# An antibody Fv against a Salmonella fimbrial chaperone

The binder covered a patch of the target made of its N-terminal segment with a short helix, several neighboring strands, and proline-bearing loops. The target was a fimbrial biogenesis chaperone from Salmonella enterica, possibly a single domain of it. Every structure here was predicted, and every verdict on binding came from scoring those modelled interfaces, not from measurement.

Target sequence: MDVADKVSWSVSGKTITATNPTPFYMNTSQASFNGKKLKMDKSYIPPFSDEKYPLPGNEIKGTVTWSVIGDYGETREKTFSVK

Starting Fv: VH: QVQLVQSGAEVKKPGASVKLSCKASGYTFTDHLIHWVRQAPGQSLEWLGWISGGSGGAQYSQKFQDRVTITRDTSARTSYMELSSLRSGDTAVYFCARVNYRSRRTSFDYWGKGTLVTVSS VL: DIQMTQSPDSLAVSLGERATINCKSSQSLSPPGMPNALLAWYQQKPGQPPKVLIYWTSKRASGVPDRFSASGSGTDFTLTISSLQAADVAVYYCHQLLSVPETFGQGTKVEIK

Here is the predicted structure of the unmutated complex.
């Protein structure tokens, strides 16, 4: 099992938000929405947070692809469908 | 005081849909998650999914992902759960429950009284 | 999915005696670097919604009497009622919140002997 799977992504207005309902930091190297990179000020999504980013482009539905960095530096790619 | 008020009992035929509501009061709706859980007669609890009151981000049990939709209306402080393509196995009491993840108390600390949905021919 | 198995299914205990309920997960709920599992315990009486007793494996929720205690790690978890009272007759459920889907044990019915 992978706790990063508990992160949910959502779009409202001109904002895309990662909701991390877990006590874990999600260390991230990058994220994109429909192939367009998110502007991420931090390389992590904090525990128990709604982390907001500017929405890239005009699409409100699509796929988030994001990379989680494990404790040993390994990268795991995750996808999430924003409907 | 925290309160989750759920909509009234429903009787449905197989193939129909049902949309249940859960109106929250006594707390900051946007700082909490609402989970939906059901309990068939004489059975344990079965998790359906959650929604953030703030972001509207949601997750679903994969077993139900094709049939369940959880939404919220921030101004009404209400979450809705819609279950489609009903069958007799969906007969259950459907609960909503709050998680205050901002306080890091990861549990369902307040529950609605539940809504009985009966699916019969 | 993480399966949660409780034992026993039902338990009869004399008033004032100790009741012990076990919950076992099919996978570890204690990932590396995490000392406390995301595991909760609930009490449910007939016709009522569940009521939270324990969160974070061992932390008592507000207003829960101190005769309720809980412990565990990895795959093995325990809820203990140190001195059973009549008000404690109920079904008890464990709940893991670590993995999607979240899952509950099948329940343990506690009765007075």
């Amino acid at each position: 099992m992978d706790v990063a799977d508990k992160v949910s992504w959502s779009v409202s207005g001109k904002t895309i938000t990662a909701t991390n309902p877990t006590p874990f930091y999600m260390n991230t190297s990058q994220a994109s929405f429909n192939g367009k990179k998110l502007k991420m000020d931090k390389s992590y999504i904090p525990p128990f947070s709604d982390e907001k980013y500017p929405l890239p482009g005009n699409e409100i539905k699509g796929t988030v692809t994001w990379s989680v960095i494990g404790d040993y530096g390994e990268t795991r790619e995750k996808t999430f469908s924003v409907k | 005081q925290v309160q989750l008020v759920q909509s009234g009992a429903e009787v449905k035929k197989p193939g129909a849909s049902v949309k249940l509501s859960c109106k929250a009061s006594g707390y900051t709706f946007t700082d909490h998650l609402i989970h939906w859980v059901r309990q068939a007669p004489g059975q344990s609890l079965e998790w359906l999914g959650w929604i953030s009151g703030g972001s509207g981000g949601a997750q679903y049990s994969q077993k139900f992902q094709d049939r369940v939709t959880i939404t919220r209306d921030t101004s009404a402080r209400t979450s809705y759960m819609e279950l489609s393509s009903l069958r007799s196995g969906d007969t259950a009491v459907y609960f909503c429950a709050r998680v205050n993840y901002r306080s890091r108390r990861t549990s369902f600390d307040y529950w609605g009284k539940g809504t009985l949905v009966t699916v019969s021919s | 999915d993480i399966q949660m198995t409780q034992s026993p299914d039902s338990l009869a205990v004399s008033l004032g005696e100790r009741a012990t309920i076990n919950c076992k997960s099919s996978q570890s709920l204690s990932p590396p670097g995490m000392p406390n599992a995301l595991l909760a315990w609930y009490q449910q009486k007939p016709g009522q919604p569940p009521k939270v007793l324990i969160y974070w494996t061992s932390k008592r929720a507000s207003g829960v009497p101190d005769r309720f205690s809980a412990s565990g790690s990895g795959t093995d978890f325990t809820l203990t009622i140190s001195s059973l009272q009549a008000a404690d007759v109920a079904v008890y459920y464990c709940h893991q919140l670590l993995s999607v889907p979240e899952t509950f044990g099948q329940g343990t019915k506690v009765e007075i002997k």

The prefixes H: and L: mark the binder's heavy and light chains, and unprefixed residues belong to the target. Numbering runs sequentially along each chain.

In the starting model, which served as the first running best, CDR-H2 lay along the strands carrying Ser8, Ser10 and Thr19, while CDR-H3 met Phe48 and Asp50. The light chain covered Met1, Val3, Lys6, Pro23 and Phe24.

## Design 1

H:G57D + H:R104L + L:S28W gave a far poorer predicted binder. H:Gly57 had grazed Ser8 and Ser10, H:Arg104 had rested on Phe48, and L:Ser28 had brushed Met1. The variant could not be placed reliably on the target. Aspartate may have crowded the strand, but the three mutations could not be judged separately.

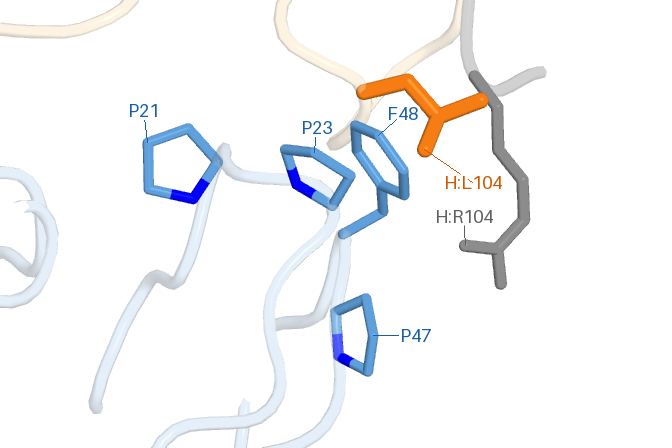
H:R104L, laid onto the earlier pose, is shown near Pro21, Pro23, Pro47 and Phe48, with the old side chain gray, the new one orange and target residues blue. Throughout, dashed lines are the polar contacts of just the one model drawn; the text follows the consensus of the predictions, so the two can differ.

## Design 2

H:S52N + H:R102K + L:S99W outperformed the start in silico and became the running best. In CDR-H2, H:Ser52 had hardly reached Thr19 and Asp50, whereas the longer asparagine hydrogen-bonded to both. H:Lys102 preserved the salt bridge to Asp50. In CDR-L3, a serine that had skimmed Met1 and Lys6 gave way to a broad indole lying against Met1, Asp2 and Val3.

H:Tyr101 also gained packing on Thr19 and Pro21, while H:Thr106 and L:Leu98 gave up contacts. Filling two underused positions plausibly helped, although this comparison could not divide the credit.

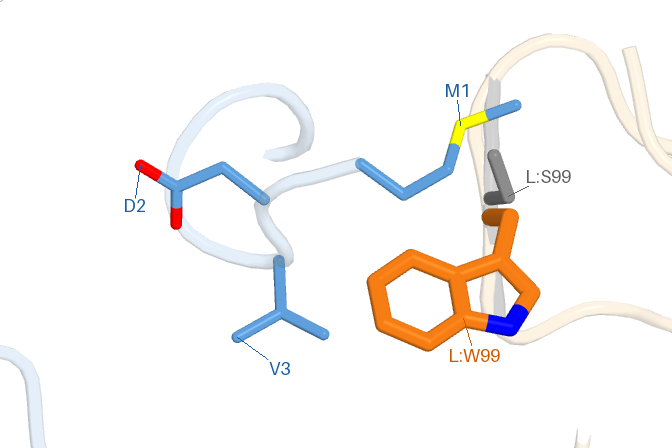
L:S99W is shown with Met1, Asp2 and Val3.

## Design 3

H:L33H was predicted to weaken binding sharply. This CDR-H1 leucine had only lightly touched Thr19 and Pro21, yet histidine left the complex without a dependable pose. A rigid, polar ring may fit poorly at the edge of that packing surface.

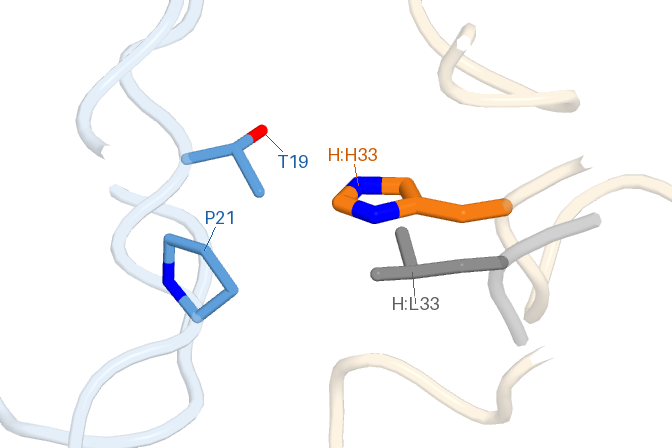
H:L33H is shown beside Thr19 and Pro21.

## Design 4

H:S55A was superior by the score and was carried forward. Alanine kept this CDR-H2 position's backbone hydrogen bond to Ser10 and its packing on Thr17, but gave up the serine's other hydrogen bonds to Ser10 and Thr19. Perhaps those bonds had not repaid the cost of stripping water from the hydroxyl.

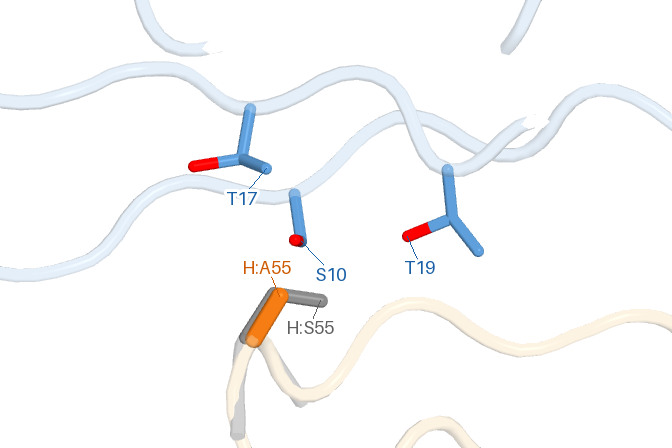
H:S55A is shown among Ser10, Thr17 and Thr19.

## Design 5

With H:Y101F + L:L38Q + L:W99D, the Fv underperformed badly in silico, and no trustworthy pose emerged. H:Tyr101 had packed against Thr19, Pro21, Phe48 and Ser49 and hydrogen-bonded to Asp50, and phenylalanine lacks its hydroxyl. The other mutations put polar groups where L:Leu38 had covered Pro23 and L:Trp99 the N-terminus, the latter bringing a negative charge near Asp2. Any of these could have been responsible.

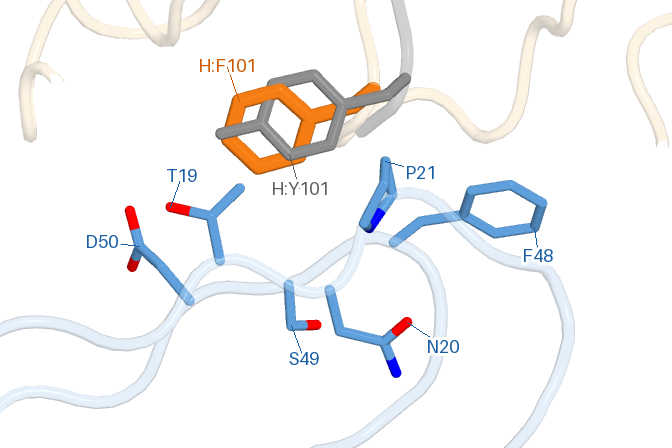
H:Y101F is shown with Thr19, Asn20, Pro21, Phe48, Ser49 and Asp50.

## Design 6

H:G56T produced a much poorer predicted binder, with no reliable placement. The glycine had only grazed Ser10, but it sat between CDR-H2 residues that bonded to the target through their backbones. A β-branched threonine probably restricted the turn or crowded the strand.

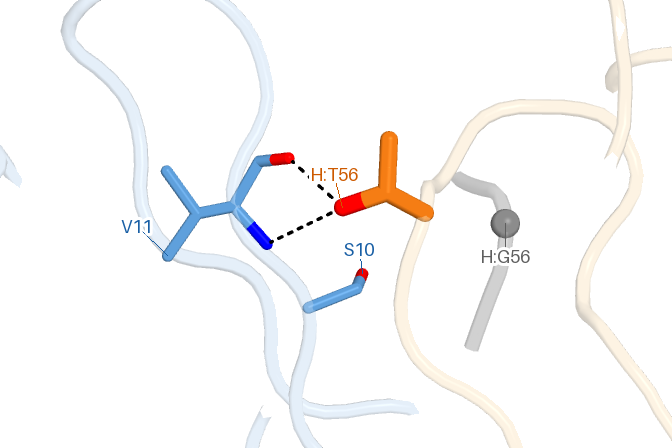
H:G56T is shown near Ser10 and Val11.

## Design 7

H:R105K left predicted binding essentially unchanged and was not adopted. Neither side chain at this CDR-H3 position made a lasting target contact, and the positive charge was conserved.

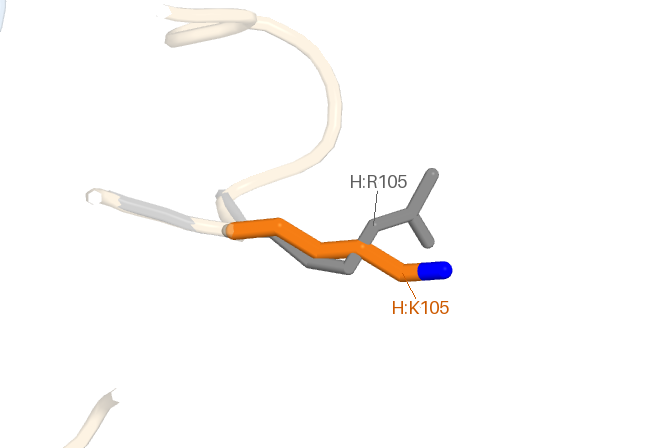
H:R105K is shown with no target residue close enough to draw.

## Design 8

L:E102Y was greatly inferior by the score. The CDR-L3 glutamate had formed a salt bridge with Lys6, and with tyrosine the pose became uncertain. Lost charge pairing was a likely cause, though the ring's bulk may have contributed.

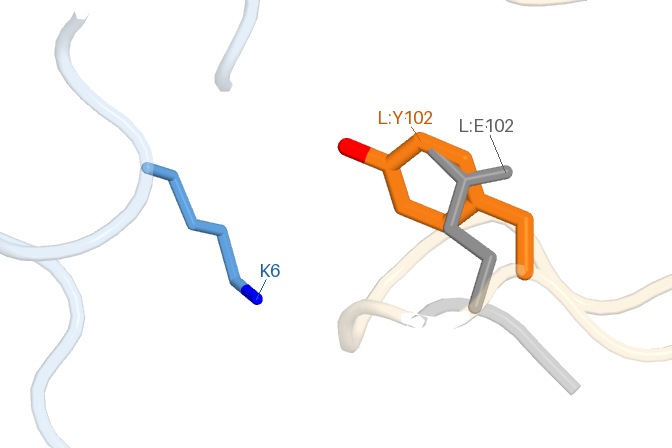
L:E102Y is shown next to Lys6.

## Design 9

Restoring two starting serines, H:N52S + L:W99S, was predicted to weaken binding considerably. The hydrogen bonds from H:Asn52 to Thr19 and Asp50 disappeared, and L:Ser99 reached Met1 but not Asp2 or Val3. H:Tyr101 also lost its packing on Thr19 and Pro21. Renewed contacts from H:Thr106 to Phe48 and L:Leu98 to Met1 evidently did not compensate.

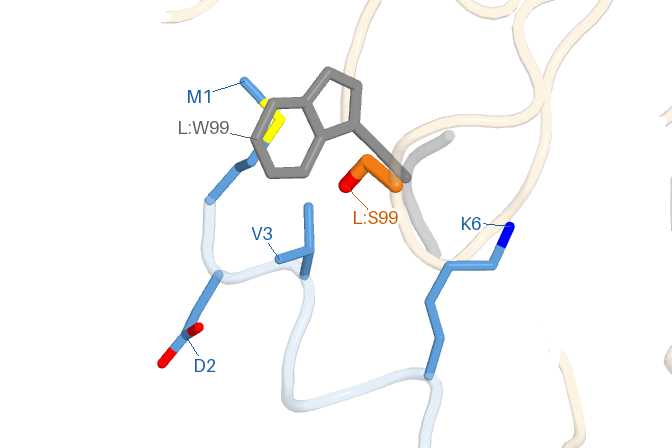
L:W99S is shown with Met1, Asp2, Val3 and Lys6.

## Design 10

H:Q59N + H:R104F + L:W99L fell far below the running best in silico. H:Gln59 had hydrogen-bonded to the backbone of Asp5 and Val7, a reach that the shorter asparagine might not match. Phenylalanine replaced the flexible arginine on Phe48, and leucine offered the N-terminus less surface than tryptophan. With no credible pose, the cause remained unresolved.

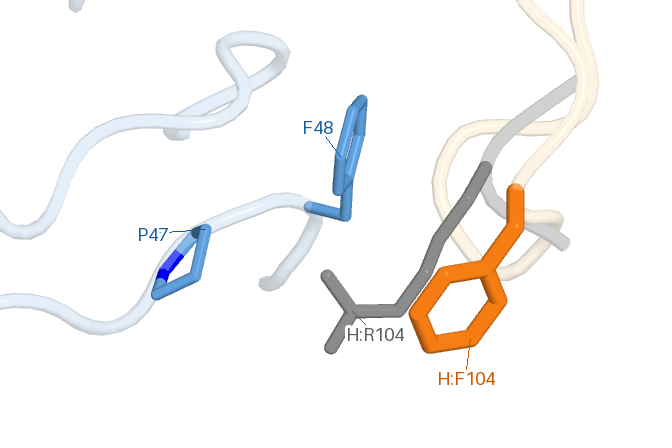
H:R104F, laid onto the earlier pose, is shown beside Pro47 and Phe48.

## Design 11

L:L97F made the Fv a far poorer predicted binder. This CDR-L3 position kept its backbone hydrogen bond to Lys6, and H:Thr106 even gained packing on Phe48. The contacts did not explain the loss.

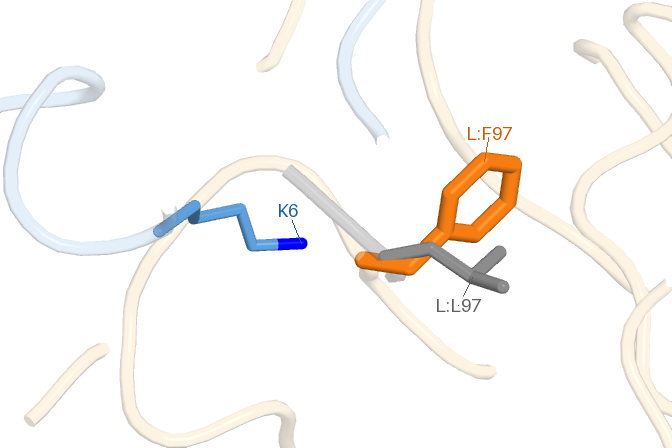
L:L97F is shown near Lys6.

## Design 12

L:A37N + L:L98A was inferior by the score. Neither L:Ala37 nor its replacement held a steady target contact. L:Leu98 had packed against Val3 and Phe24, whereas alanine merely brushed Val3 and Lys6. Lost hydrophobic packing was the simplest explanation, although an indirect effect of the asparagine on CDR-L1 remained possible.

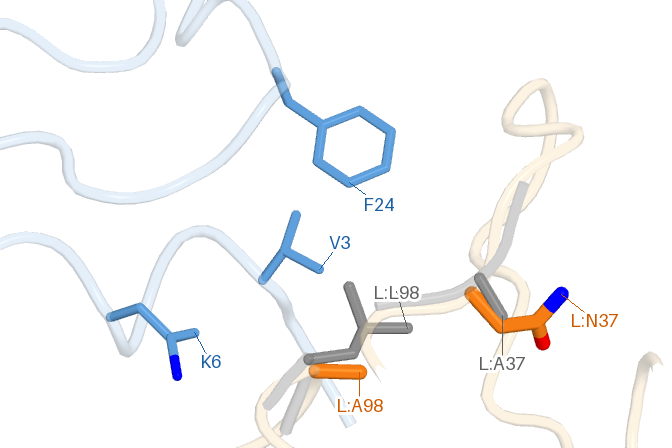
L:L98A and L:A37N are shown with Val3, Lys6 and Phe24.

## Design 13

H:N52S on its own underperformed in silico. Serine again failed to bond with Thr19 and Asp50, and H:Gly57 lost a backbone hydrogen bond to Ser10, while H:Thr106 regained Phe48. This isolated the asparagine's benefit, which probably came from its reach. The drop was smaller than in design 9, suggesting that L:Trp99 contributed too.

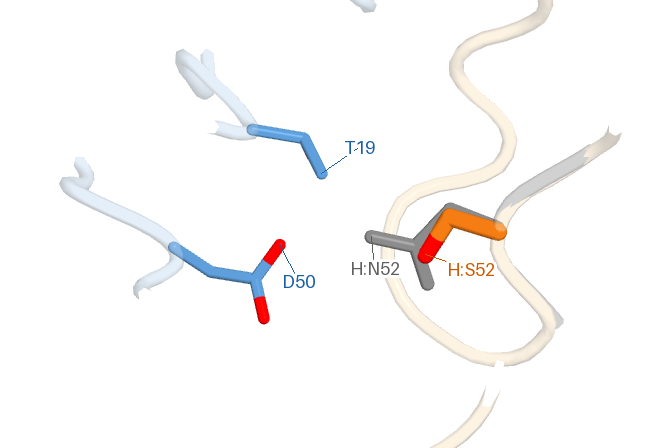
H:N52S is shown with Thr19 and Asp50.

## Design 14

H:A58L + L:L98F + L:V100R was predicted to weaken binding severely and yielded no convincing pose. All three mutations enlarged residues already touching the target: H:Ala58 had bonded through its backbone to Ser8, L:Leu98 had lain on Val3 and Phe24, and L:Val100 on Lys6. Crowding was plausible, as was repulsion between the arginine and Lys6.

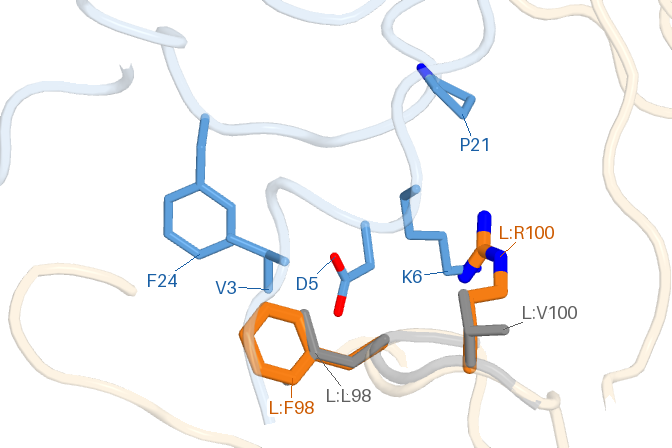
L:L98F and L:V100R, laid onto the earlier pose, are shown with Val3, Asp5, Lys6, Pro21 and Phe24.

## Design 15

H:N52S + L:M34F + L:W99S was a poorer predicted binder than the running best. The serines again gave up the hydrogen bonds to Thr19 and Asp50 and the packing on Asp2 and Val3. In CDR-L1, phenylalanine covered Pro23 and Phe24 as methionine had. The decline was milder than in design 9, so the ring may have offset some of the loss.

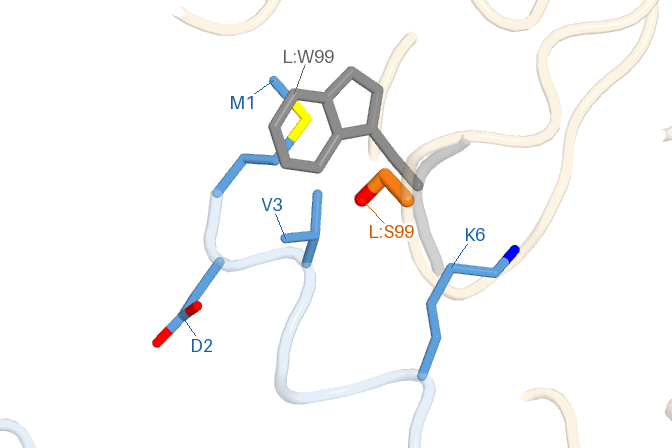
L:W99S is shown against Met1, Asp2, Val3 and Lys6.

## Design 16

L:M34K + L:P101S was predicted to strengthen binding and became the running best. Lysine stayed on Phe24, presumably through its aliphatic stem, but lost methionine's contact with Pro23. Neither L:Pro101 nor the serine touched the target consistently. Elsewhere, L:Val100 gained packing on Asp5 and H:Asn52 on Thr19. Removing the proline may have let CDR-L3 settle, but neither mutation was tested alone.

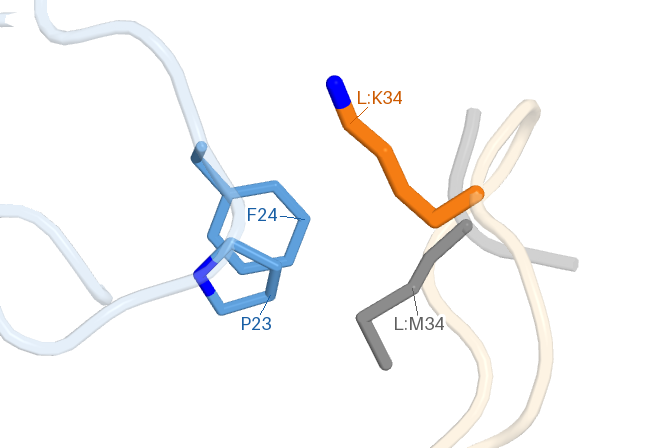
L:M34K is shown beside Pro23 and Phe24.

## Design 17

L:P31L performed about as well as the running best in silico and was not retained. Where the CDR-L1 proline had made no steady contact, leucine packed on Phe24. L:Pro32 joined it there, and L:Lys34 packed on Pro23 and hydrogen-bonded to its backbone. L:Leu98, however, lost Phe24, so the gains and the loss may have cancelled.

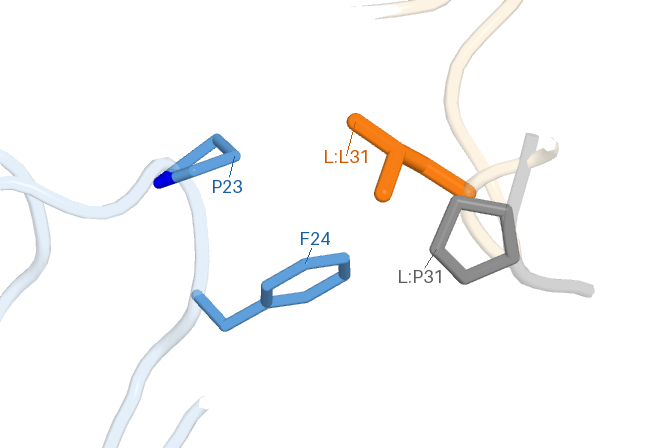
L:P31L is shown with Pro23 and Phe24.

## The final design and what the target favors

Design 16 was the best overall, a far better predicted binder than the start, with a confidently modelled interface. It carried H:S52N + H:S55A + H:R102K + L:M34K + L:S99W + L:P101S.

Final Fv: VH: QVQLVQSGAEVKKPGASVKLSCKASGYTFTDHLIHWVRQAPGQSLEWLGWINGGAGGAQYSQKFQDRVTITRDTSARTSYMELSSLRSGDTAVYFCARVNYKSRRTSFDYWGKGTLVTVSS VL: DIQMTQSPDSLAVSLGERATINCKSSQSLSPPGKPNALLAWYQQKPGQPPKVLIYWTSKRASGVPDRFSASGSGTDFTLTISSLQAADVAVYYCHQLLWVSETFGQGTKVEIK

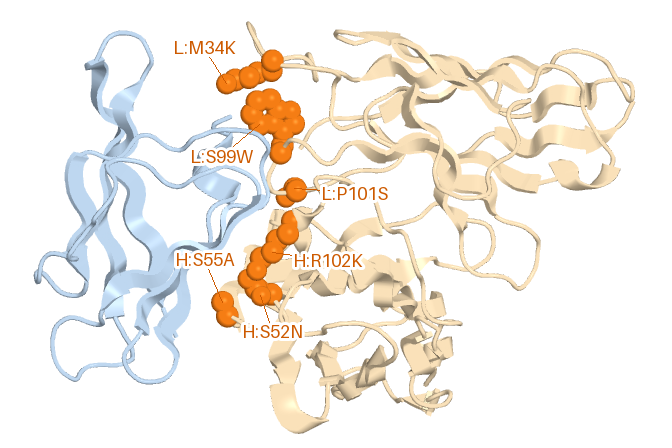
The final complex is shown with the target pale blue, the binder pale orange and side chains that differ from the start as orange spheres.

Along the target's strands, the predictions favored a compact CDR-H2, with H:Ala55, H:Gly57 and H:Ala58 making backbone hydrogen bonds to Ser10 and Ser8, and glycine kept at H:56. Around Thr19, Pro21 and Asp50, the best model combined aromatic packing from H:Trp50 and H:Tyr101, an amide at H:52 and a positive charge at H:102. H:Gln59 reached the backbone from Asp5 to Val7, and H:Arg104 rested on Phe48.

On the light-chain side, the predictions favored an acid at L:102 opposite Lys6, a large aromatic at L:99 over the N-terminus, and leucine at L:98 against Val3 and Phe24. L:Leu38 and L:Trp56 covered Pro23, while L:34 accepted varied long or aromatic side chains on Phe24.

The clearest changes to avoid, each predicted to be harmful alone, were histidine at H:33, serine at H:52, threonine at H:56, phenylalanine at L:97 and tyrosine at L:102. Several of these replaced residues whose side chains made little contact, so a light touch on this target did not imply room for a larger group.